The target is a CBS domain-containing protein from Myxococcia, possibly just one domain of the full protein. The site is a largely helical surface with adjoining loops, where hydrophobic side chains lie beside a few charged ones.

Target sequence: MGEVKVRDIMSTTLVTLDRVESVDLAEKAMTYGRIRHLPVVEGERLVGLVTHRDILRAQVSSLVALSPEERTEIKTSVPVREIMRREVRTVTPDTPVLEAARVLKENKYGCLPVVEGDKLVGIITEADFIDLVINALEREQA

The binder is a nanobody (VHH), starting from: DVQLQASGGGSVQAGGSLRLSCVASQNISRFLLVGWYRQVPGSQRERVALIAGDDTELAGSVEGRFTISRDNAKNSIYLQMNNLKPEDSAVYYCRALYRTFYWGQGTQVTVSS

Co-folded model of the target and the binder:
């Protein structure tokens, strides 16, 4: 546990969107990929984060007075950079897991993008920590 | 990495048909989204067709004339284009979302009146 680093538990198989991609595409990626947190990039550089809550909030506050057809047209024309969160807490691959866990506990979005400089290299979520606990407990039962 | 190889473009008279194919270098069953985009010089690339799960979506301008499909066994994504019009002339790109976005090379479609 003391030598476990973010890189040991992070997901490097992750779906990202470029900041110019549409909100409609983000919503589809989350739905079909069962993804709750979608990093937004410019090239390899992390520039933001979109959550399912962000999309729902945009739909409630911005689209309520519109017909279904108008909502679809707007979502296909609005880039994710217009709704993404720009201030994102991150960690590095070398961050100790205990430190990352404290940061995640304080972070209301349930995930931490993992960066080297500005370059996105992974993501960790609450589920990754749950898996760590499950694996540790199963090892004790063996 | 994923490589996408598009083919099937060419010249055709208005009213004709073309079938675009896009072959992926790996198993497309893992792709979250697959689709076709097109670009006319001086314009932004526009989405023409998209498959997400069991759902297909077509741009309004091509609805009823184009059909998108995928064949996971052949790692291929298709765009069947019927009743082609001169305004369909463009460079067509296949696209997939897996770990990030991947673009195929463009294939030119030219529809003469």
């Amino acid at each position: 546990m003391g030598e476990v680093k973010v890189r040991d538990i992070m997901s490097t198989t992750l779906v990202t969107l470029d900041r110019v991609e549409s909100v409609d595409l983000a919503e589809k990626a989350m739905t079909y990929g069962r993804i709750r947190h979608l990093p937004v990039v410019e090239g390899e550089r992390l520039v933001g984060l979109v959550t399912h809550r962000d999309i729902l909030r945009a739909q409630v506050s911005s689209l309520v007075a519109l017909s279904p057809e108008e909502r679809t047209e707007i979502k296909t024309s609005v880039p994710v950079r217009e709704i993404m969160r720009r201030e994102v807490r991150t960690v590095t691959p070398d961050t100790p897991v205990l430190e990352a866990a404290r940061v995640l506990k304080e972070n209301k979005y349930g995930c931490l993008p993992v960066v080297e400089g500005d370059k996105l290299v992974g993501i960790i979520t609450e589920a990754d920590f749950i898996d760590l606990v499950i694996n540790a407990l199963e090892r004790e039962q063996a | 990495d994923v490589q996408l190889q598009a083919s099937g473009g060419g010249s055709v008279q208005a009213g004709g048909s073309l079938r675009l194919s896009c072959v992926a270098s790996q198993n497309i069953s893992r792709f979250l989204l697959v689709g076709w985009y097109r670009q006319v010089p001086g314009s932004q690339r526009e989405r023409v067709a998209l498959i997400a799960g069991d759902d297909t979506e077509l741009a309004g301008s091509v609805e009823g004339r184009f059909t998108i499909s995928r064949d996971n066994a052949k790692n291929s994504i298709y765009l069947q284009m019927n009743n082609l019009k001169p305004e369909d002339s463009a460079v067509y790109y296949c696209r997939a979302l897996y770990r990030t976005f991947y673009w195929g090379q463009g294939t030119q479609v030219t529809v003469s009146s």

All structures and outcomes here are model predictions, and experiments might show something different. Numbering runs sequentially along each chain, without an antibody scheme. Each variant is built on, and compared with, the best design so far, the incumbent.

The first variant is L32D+R95S+R99S. In the starting binder, Leu32 of CDR1 rests on target Gly33, while in CDR3 Arg95 forms a salt bridge with target Glu21 and Arg99 leans on target Thr13. The binder bearing these replacements is predicted to fall far short of the incumbent. It has no reliable pose, so new contacts cannot be read. A charge at a hydrophobic contact and a lost salt bridge are both plausible costs.

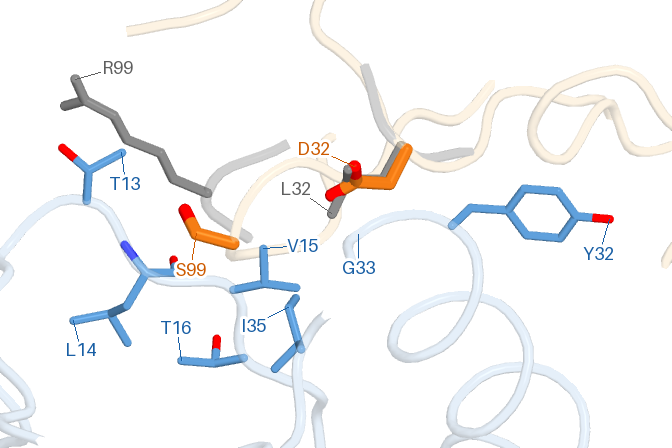
R99S and L32D, overlaid on the incumbent's pose near target Thr13, Val15 and Gly33, with old side chains gray, new ones orange and target residues blue. Only one of the repeated predictions is pictured each time, with dashes for its possible hydrogen bonds; the text follows the consensus of the predictions, so the two can differ.

D55V+E57W+R99S pairs the same Arg99 replacement with two in CDR2. Binder Asp55 hydrogen-bonds to target Tyr32, and binder Glu57 bridges to target Lys28 while lying near the like-charged target Asp24. Put simply, this binder is expected to stick far less tightly. Its placement is uncertain, but neither valine nor tryptophan can reproduce a carboxylate's interactions, which may account for the loss.

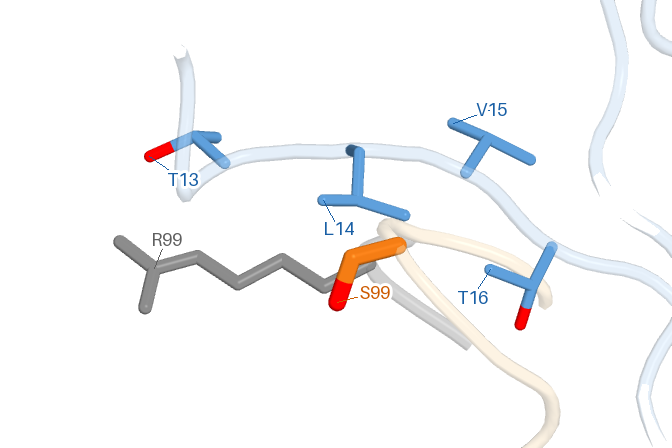
R99S, superposed on the incumbent's pose beside target Thr13 through Thr16.

E57R reverses the charge of that binder glutamate near target Lys28 and Asp24. The thing to know about E57R is that it greatly weakens the predicted interaction. No dependable pose emerges. Arginine might have paired with target Asp24, so I infer that complementing target Lys28 matters more than relieving the repulsion between the acids.

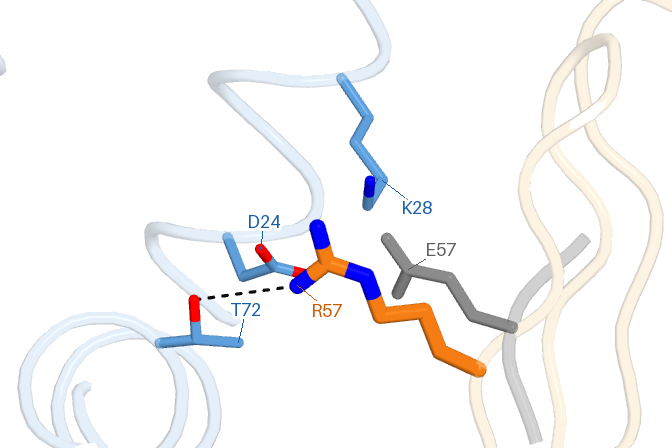
E57R with target Asp24, Lys28 and Thr72.

In L32S+L33H+Y98V, both CDR1 leucines change: Leu32 touches target Gly33, and Leu33 lies against target Leu25 and Lys28. Tyr98 in CDR3 only grazes target Val15. In the modelling, the combination appears to compromise binding severely, and the binder cannot be placed with confidence. Making two hydrophobic contacts polar is a likely cause, though the tyrosine replacement may contribute.

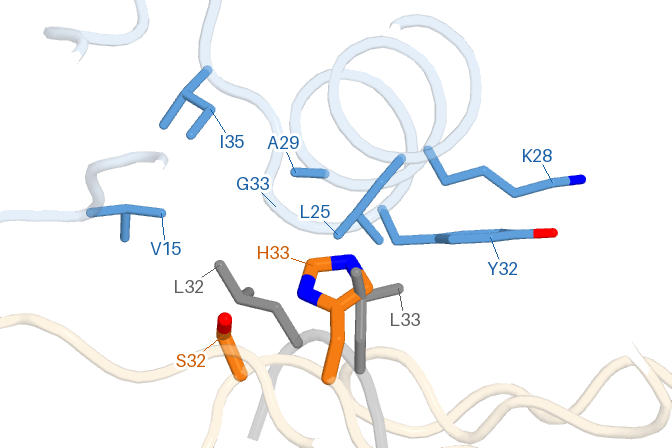
L33H and L32S among target Leu25, Lys28, Tyr32 and Gly33.

Y98W+R99E+F101V stays within CDR3, where Tyr98 brushes target Val15, Arg99 meets target Thr13, and Phe101 covers target Leu17 and Leu25. The binder bearing this set underperforms the incumbent in the prediction. Its contacts are unresolved. Valine is probably too short to span both target leucines, but its effect is mixed with the other two.

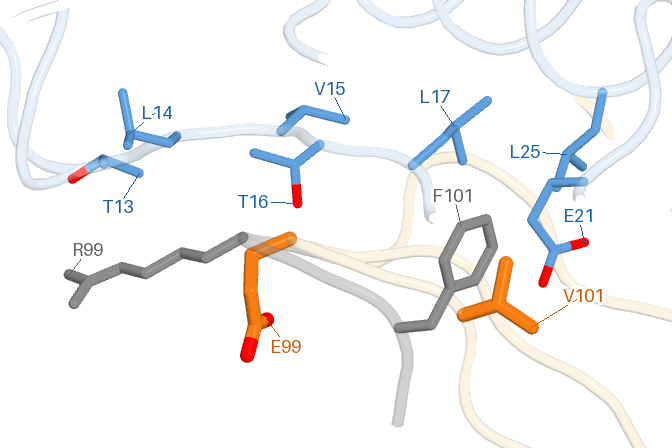
F101V and R99E near target Thr13, Leu17, Glu21 and Leu25.

D55G+L97I+R99L alters binder Asp55, the hydrogen-bond partner of target Tyr32, and binder Arg99, beside target Thr13. It also reshapes CDR3 Leu97, which sits against target Val15 and Ala29. In short, the modelled binder holds on much less tightly. Without a trustworthy pose, I can only suggest the missing hydrogen bond, or a poorer fit of isoleucine's branch, as reasons.

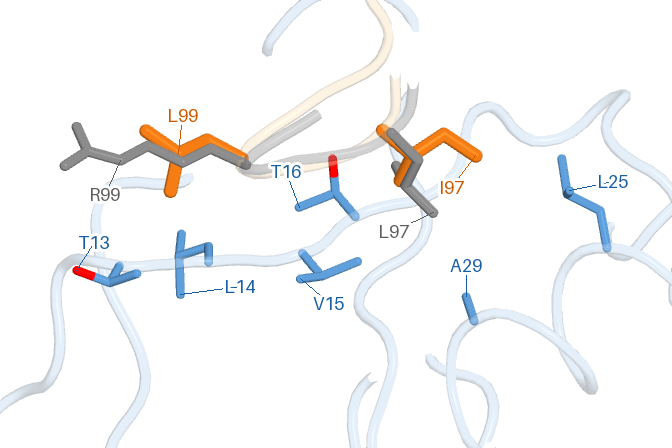
R99L and L97I with target Thr13, Val15, Leu25 and Ala29.

E57W+Y98I+R99I puts hydrophobic residues at the binder positions facing target Lys28, Val15 and Thr13, respectively. The main point is that it sharply weakens the computed interaction. The binding geometry is undetermined, but the result resembles those of the earlier variants lacking Glu57, pointing again to its salt bridge.

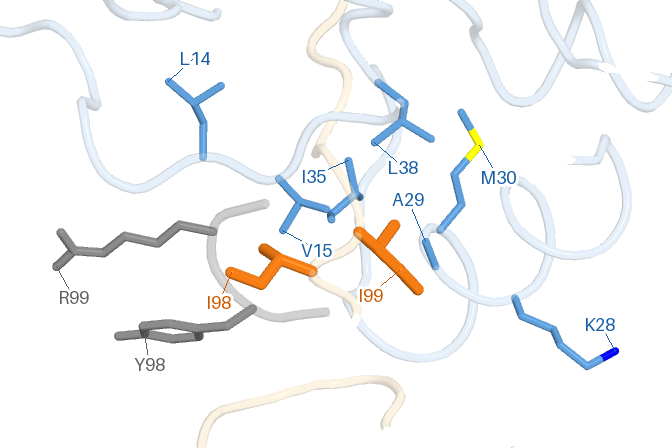
R99I and Y98I, laid onto the incumbent's pose, with target Leu14, Val15, Ala29 and Ile35.

G53L+L97I adds a side chain at CDR2 Gly53, which just reaches target Tyr32, and again changes binder Leu97 over target Val15 and Ala29. By the calculation, this pair appears to damage binding badly, leaving no credible pose. Leucine may crowd a spot suited to glycine. L97I has now featured in two poor variants, though never alone.

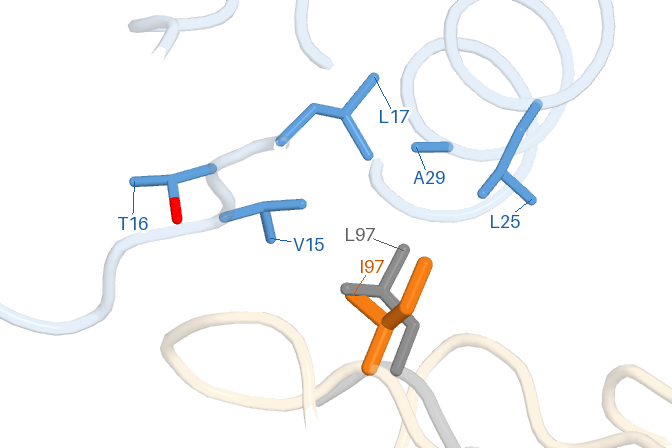
L97I amid target Val15, Leu17, Leu25 and Ala29.

A52I+E57D+Y98V enlarges CDR2 Ala52, which nestles against target Tyr32, shortens the acid paired with target Lys28, and trims the tyrosine skimming target Val15. The binder carrying all three is predicted to trail the incumbent by a wide margin. No pose is firm enough to show why. Isoleucine could be too bulky, and aspartate keeps the charge but may lack the reach.

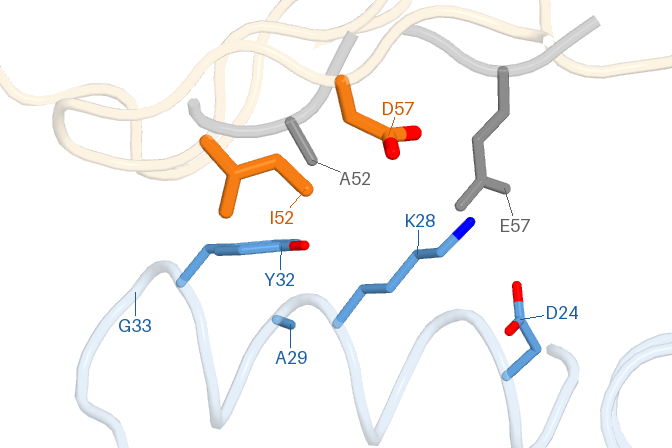
A52I and E57D beside target Asp24, Lys28 and Tyr32.

E57N+F101R neutralizes the binder's partner for target Lys28 and puts a charge where its phenyl ring meets target Leu17 and Leu25. Simply put, the expected grip is far looser. The new arrangement is unclear, and the loss of either the salt bridge or the hydrophobic cover could be responsible. The starting design remains the incumbent.

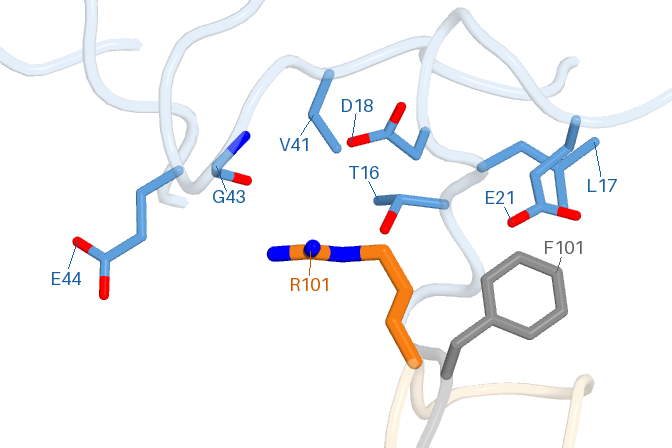
F101R, placed on the incumbent's pose, with target Leu17, Asp18 and Glu21.

L32V shortens the CDR1 leucine that contacts target Gly33. What matters about L32V is that it strengthens the predicted interaction, so it is carried forward. Binder Val32 now lies against target Tyr32, binder Leu33 and Phe101 both gain contact with target Ala29, and binder Arg99 eases off target Thr13. A compact, beta-branched side chain may let the neighbouring hydrophobic residues settle closer to the helix.

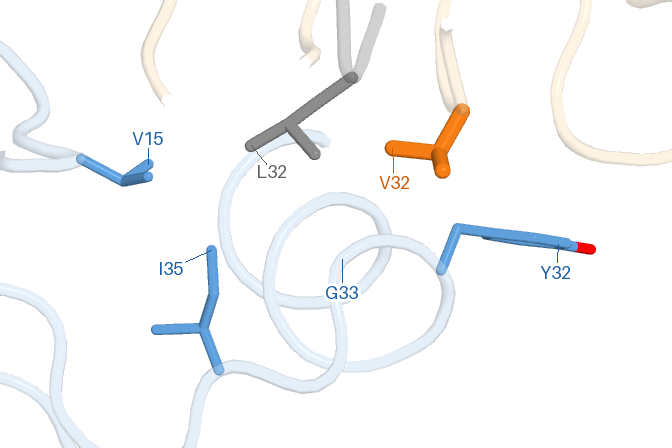
L32V with target Val15, Tyr32, Gly33 and Ile35.

On that background comes L33F+G53F+R95K. Binder Leu33 here touches target Lys28, Ala29 and Tyr32, binder Gly53 skims that same tyrosine, and binder Arg95 pairs with target Glu21. As modelled, the set appears to compromise binding heavily, and it yields no settled pose. Two new rings may overfill the space along the helix, and lysine may not match arginine's salt-bridge geometry.

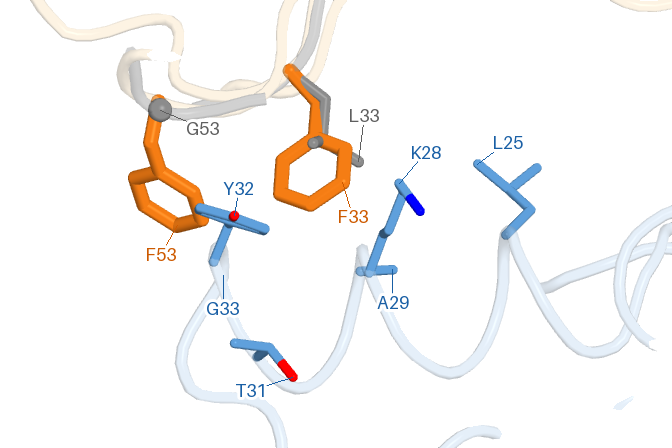
L33F and G53F, overlaid on the incumbent's pose near target Lys28, Ala29 and Tyr32.

D54G+R99N changes two peripheral residues: CDR2 Asp54 has no persistent target contact, and CDR3 Arg99 now only brushes target Thr13 and Val15. The binder bearing this pair outperforms the incumbent in the prediction and takes its place. Gly54 likewise has no steady partner and Asn99 makes the same glancing contacts, so the contacts do not explain the gain.

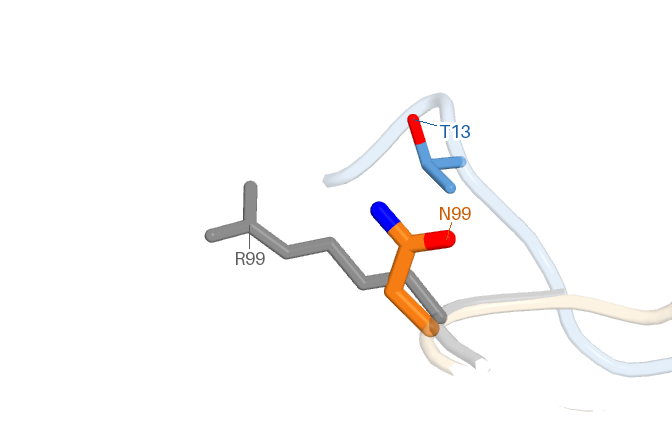
R99N next to target Thr13.

V32I+L33I+V34M changes three consecutive CDR1 residues. Val32 rests on target Tyr32, Leu33 on target Lys28, Ala29 and Tyr32, and Val34 has no lasting contact. Put simply, this binder is predicted to stick more tightly, and it becomes the incumbent. Its Ile32 reaches target Val15, Ala29, Tyr32 and Gly33, while its Ile33 keeps target Lys28 and Ala29.

Elsewhere, binder Arg47 gains contact with target Leu25, and binder Asp55 presses against target Tyr32 and recovers its hydrogen bond. Binder Ala52 loses target Lys28, and binder Thr100 loses target Thr13 and a hydrogen bond to the backbone of target Leu14. The broader packing of Ile32 is an attractive explanation, but the three replacements cannot be separated.

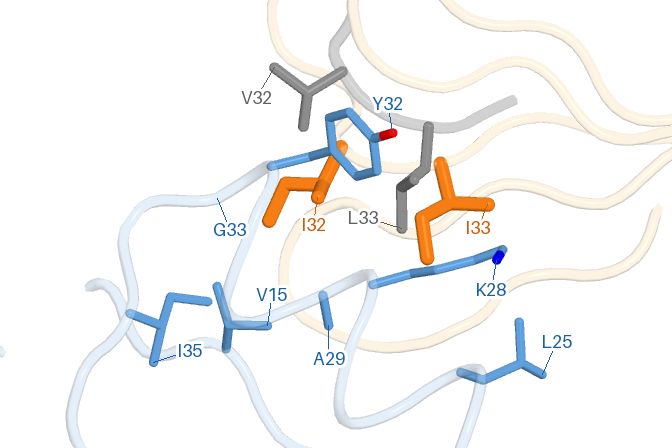
V32I and L33I against target Val15, Lys28, Ala29, Tyr32 and Gly33.

I32Y puts an aromatic ring where the binder's isoleucine meets target Val15, Ala29, Tyr32 and Gly33. The thing to know is that it weakens the computed interaction greatly, so isoleucine stays. The new tyrosine keeps target Tyr32 and Gly33 but loses Val15 and Ala29, and binder Asp55 no longer presses on the target's tyrosine. The long, flat ring probably cannot fit where a branched aliphatic chain does.

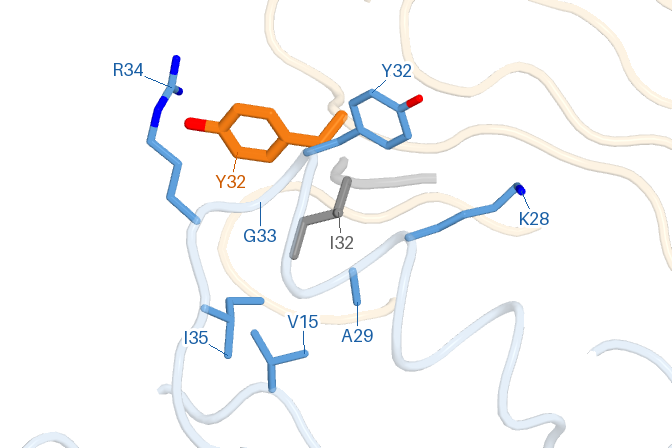
Binder replacement I32Y with target Val15, Ala29, Tyr32 and Gly33.

The best design overall is the start plus L32I+L33I+V34M+D54G+R99N. It is predicted to bind far better than the starting nanobody, and its interface is modelled with confidence.

Final sequence: DVQLQASGGGSVQAGGSLRLSCVASQNISRFIIMGWYRQVPGSQRERVALIAGGDTELAGSVEGRFTISRDNAKNSIYLQMNNLKPEDSAVYYCRALYNTFYWGQGTQVTVSS

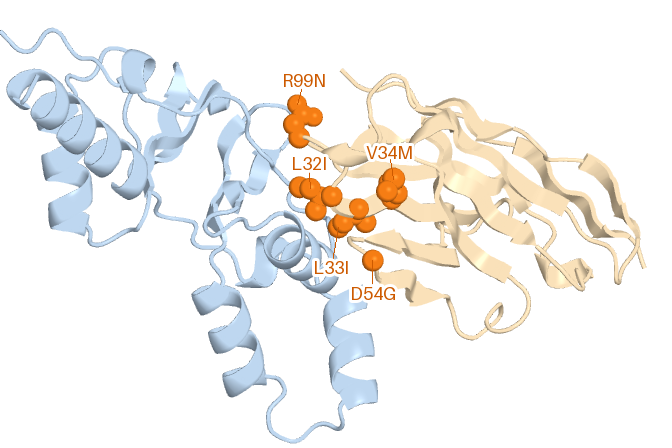
The final complex, with the target pale blue, the binder pale orange and side chains that differ from the start as orange spheres.

Against this target, the predictions favor a closely fitted hydrophobic centre. Binder position 32 does best with a beta-branched aliphatic residue, and isoleucines at 32 and 33 together cover target Val15, Lys28, Ala29, Tyr32 and Gly33. Binder Leu97 and Phe101 extend that cover over target Leu17 and Leu25, while binder Leu50 meets target Lys28 and the small Ala52 accommodates target Tyr32.

Around that centre they favor matched polar partners: binder Glu57 for target Lys28, binder Arg95 for target Glu21, framework Arg47 for target Asp24, and binder Asp55 for target Tyr32. Binder position 99 need not be charged, and its asparagine makes a backbone-to-backbone hydrogen bond with target Thr16 in the final model.

The clearest things to avoid are arginine at binder position 57 and tyrosine at 32, each tested alone. Combined replacements argue more tentatively against any other departure from Glu57, polar residues at 32 or 33, added bulk at 33, 52 or 53, and disturbing Asp55, Arg95, Leu97 or Phe101.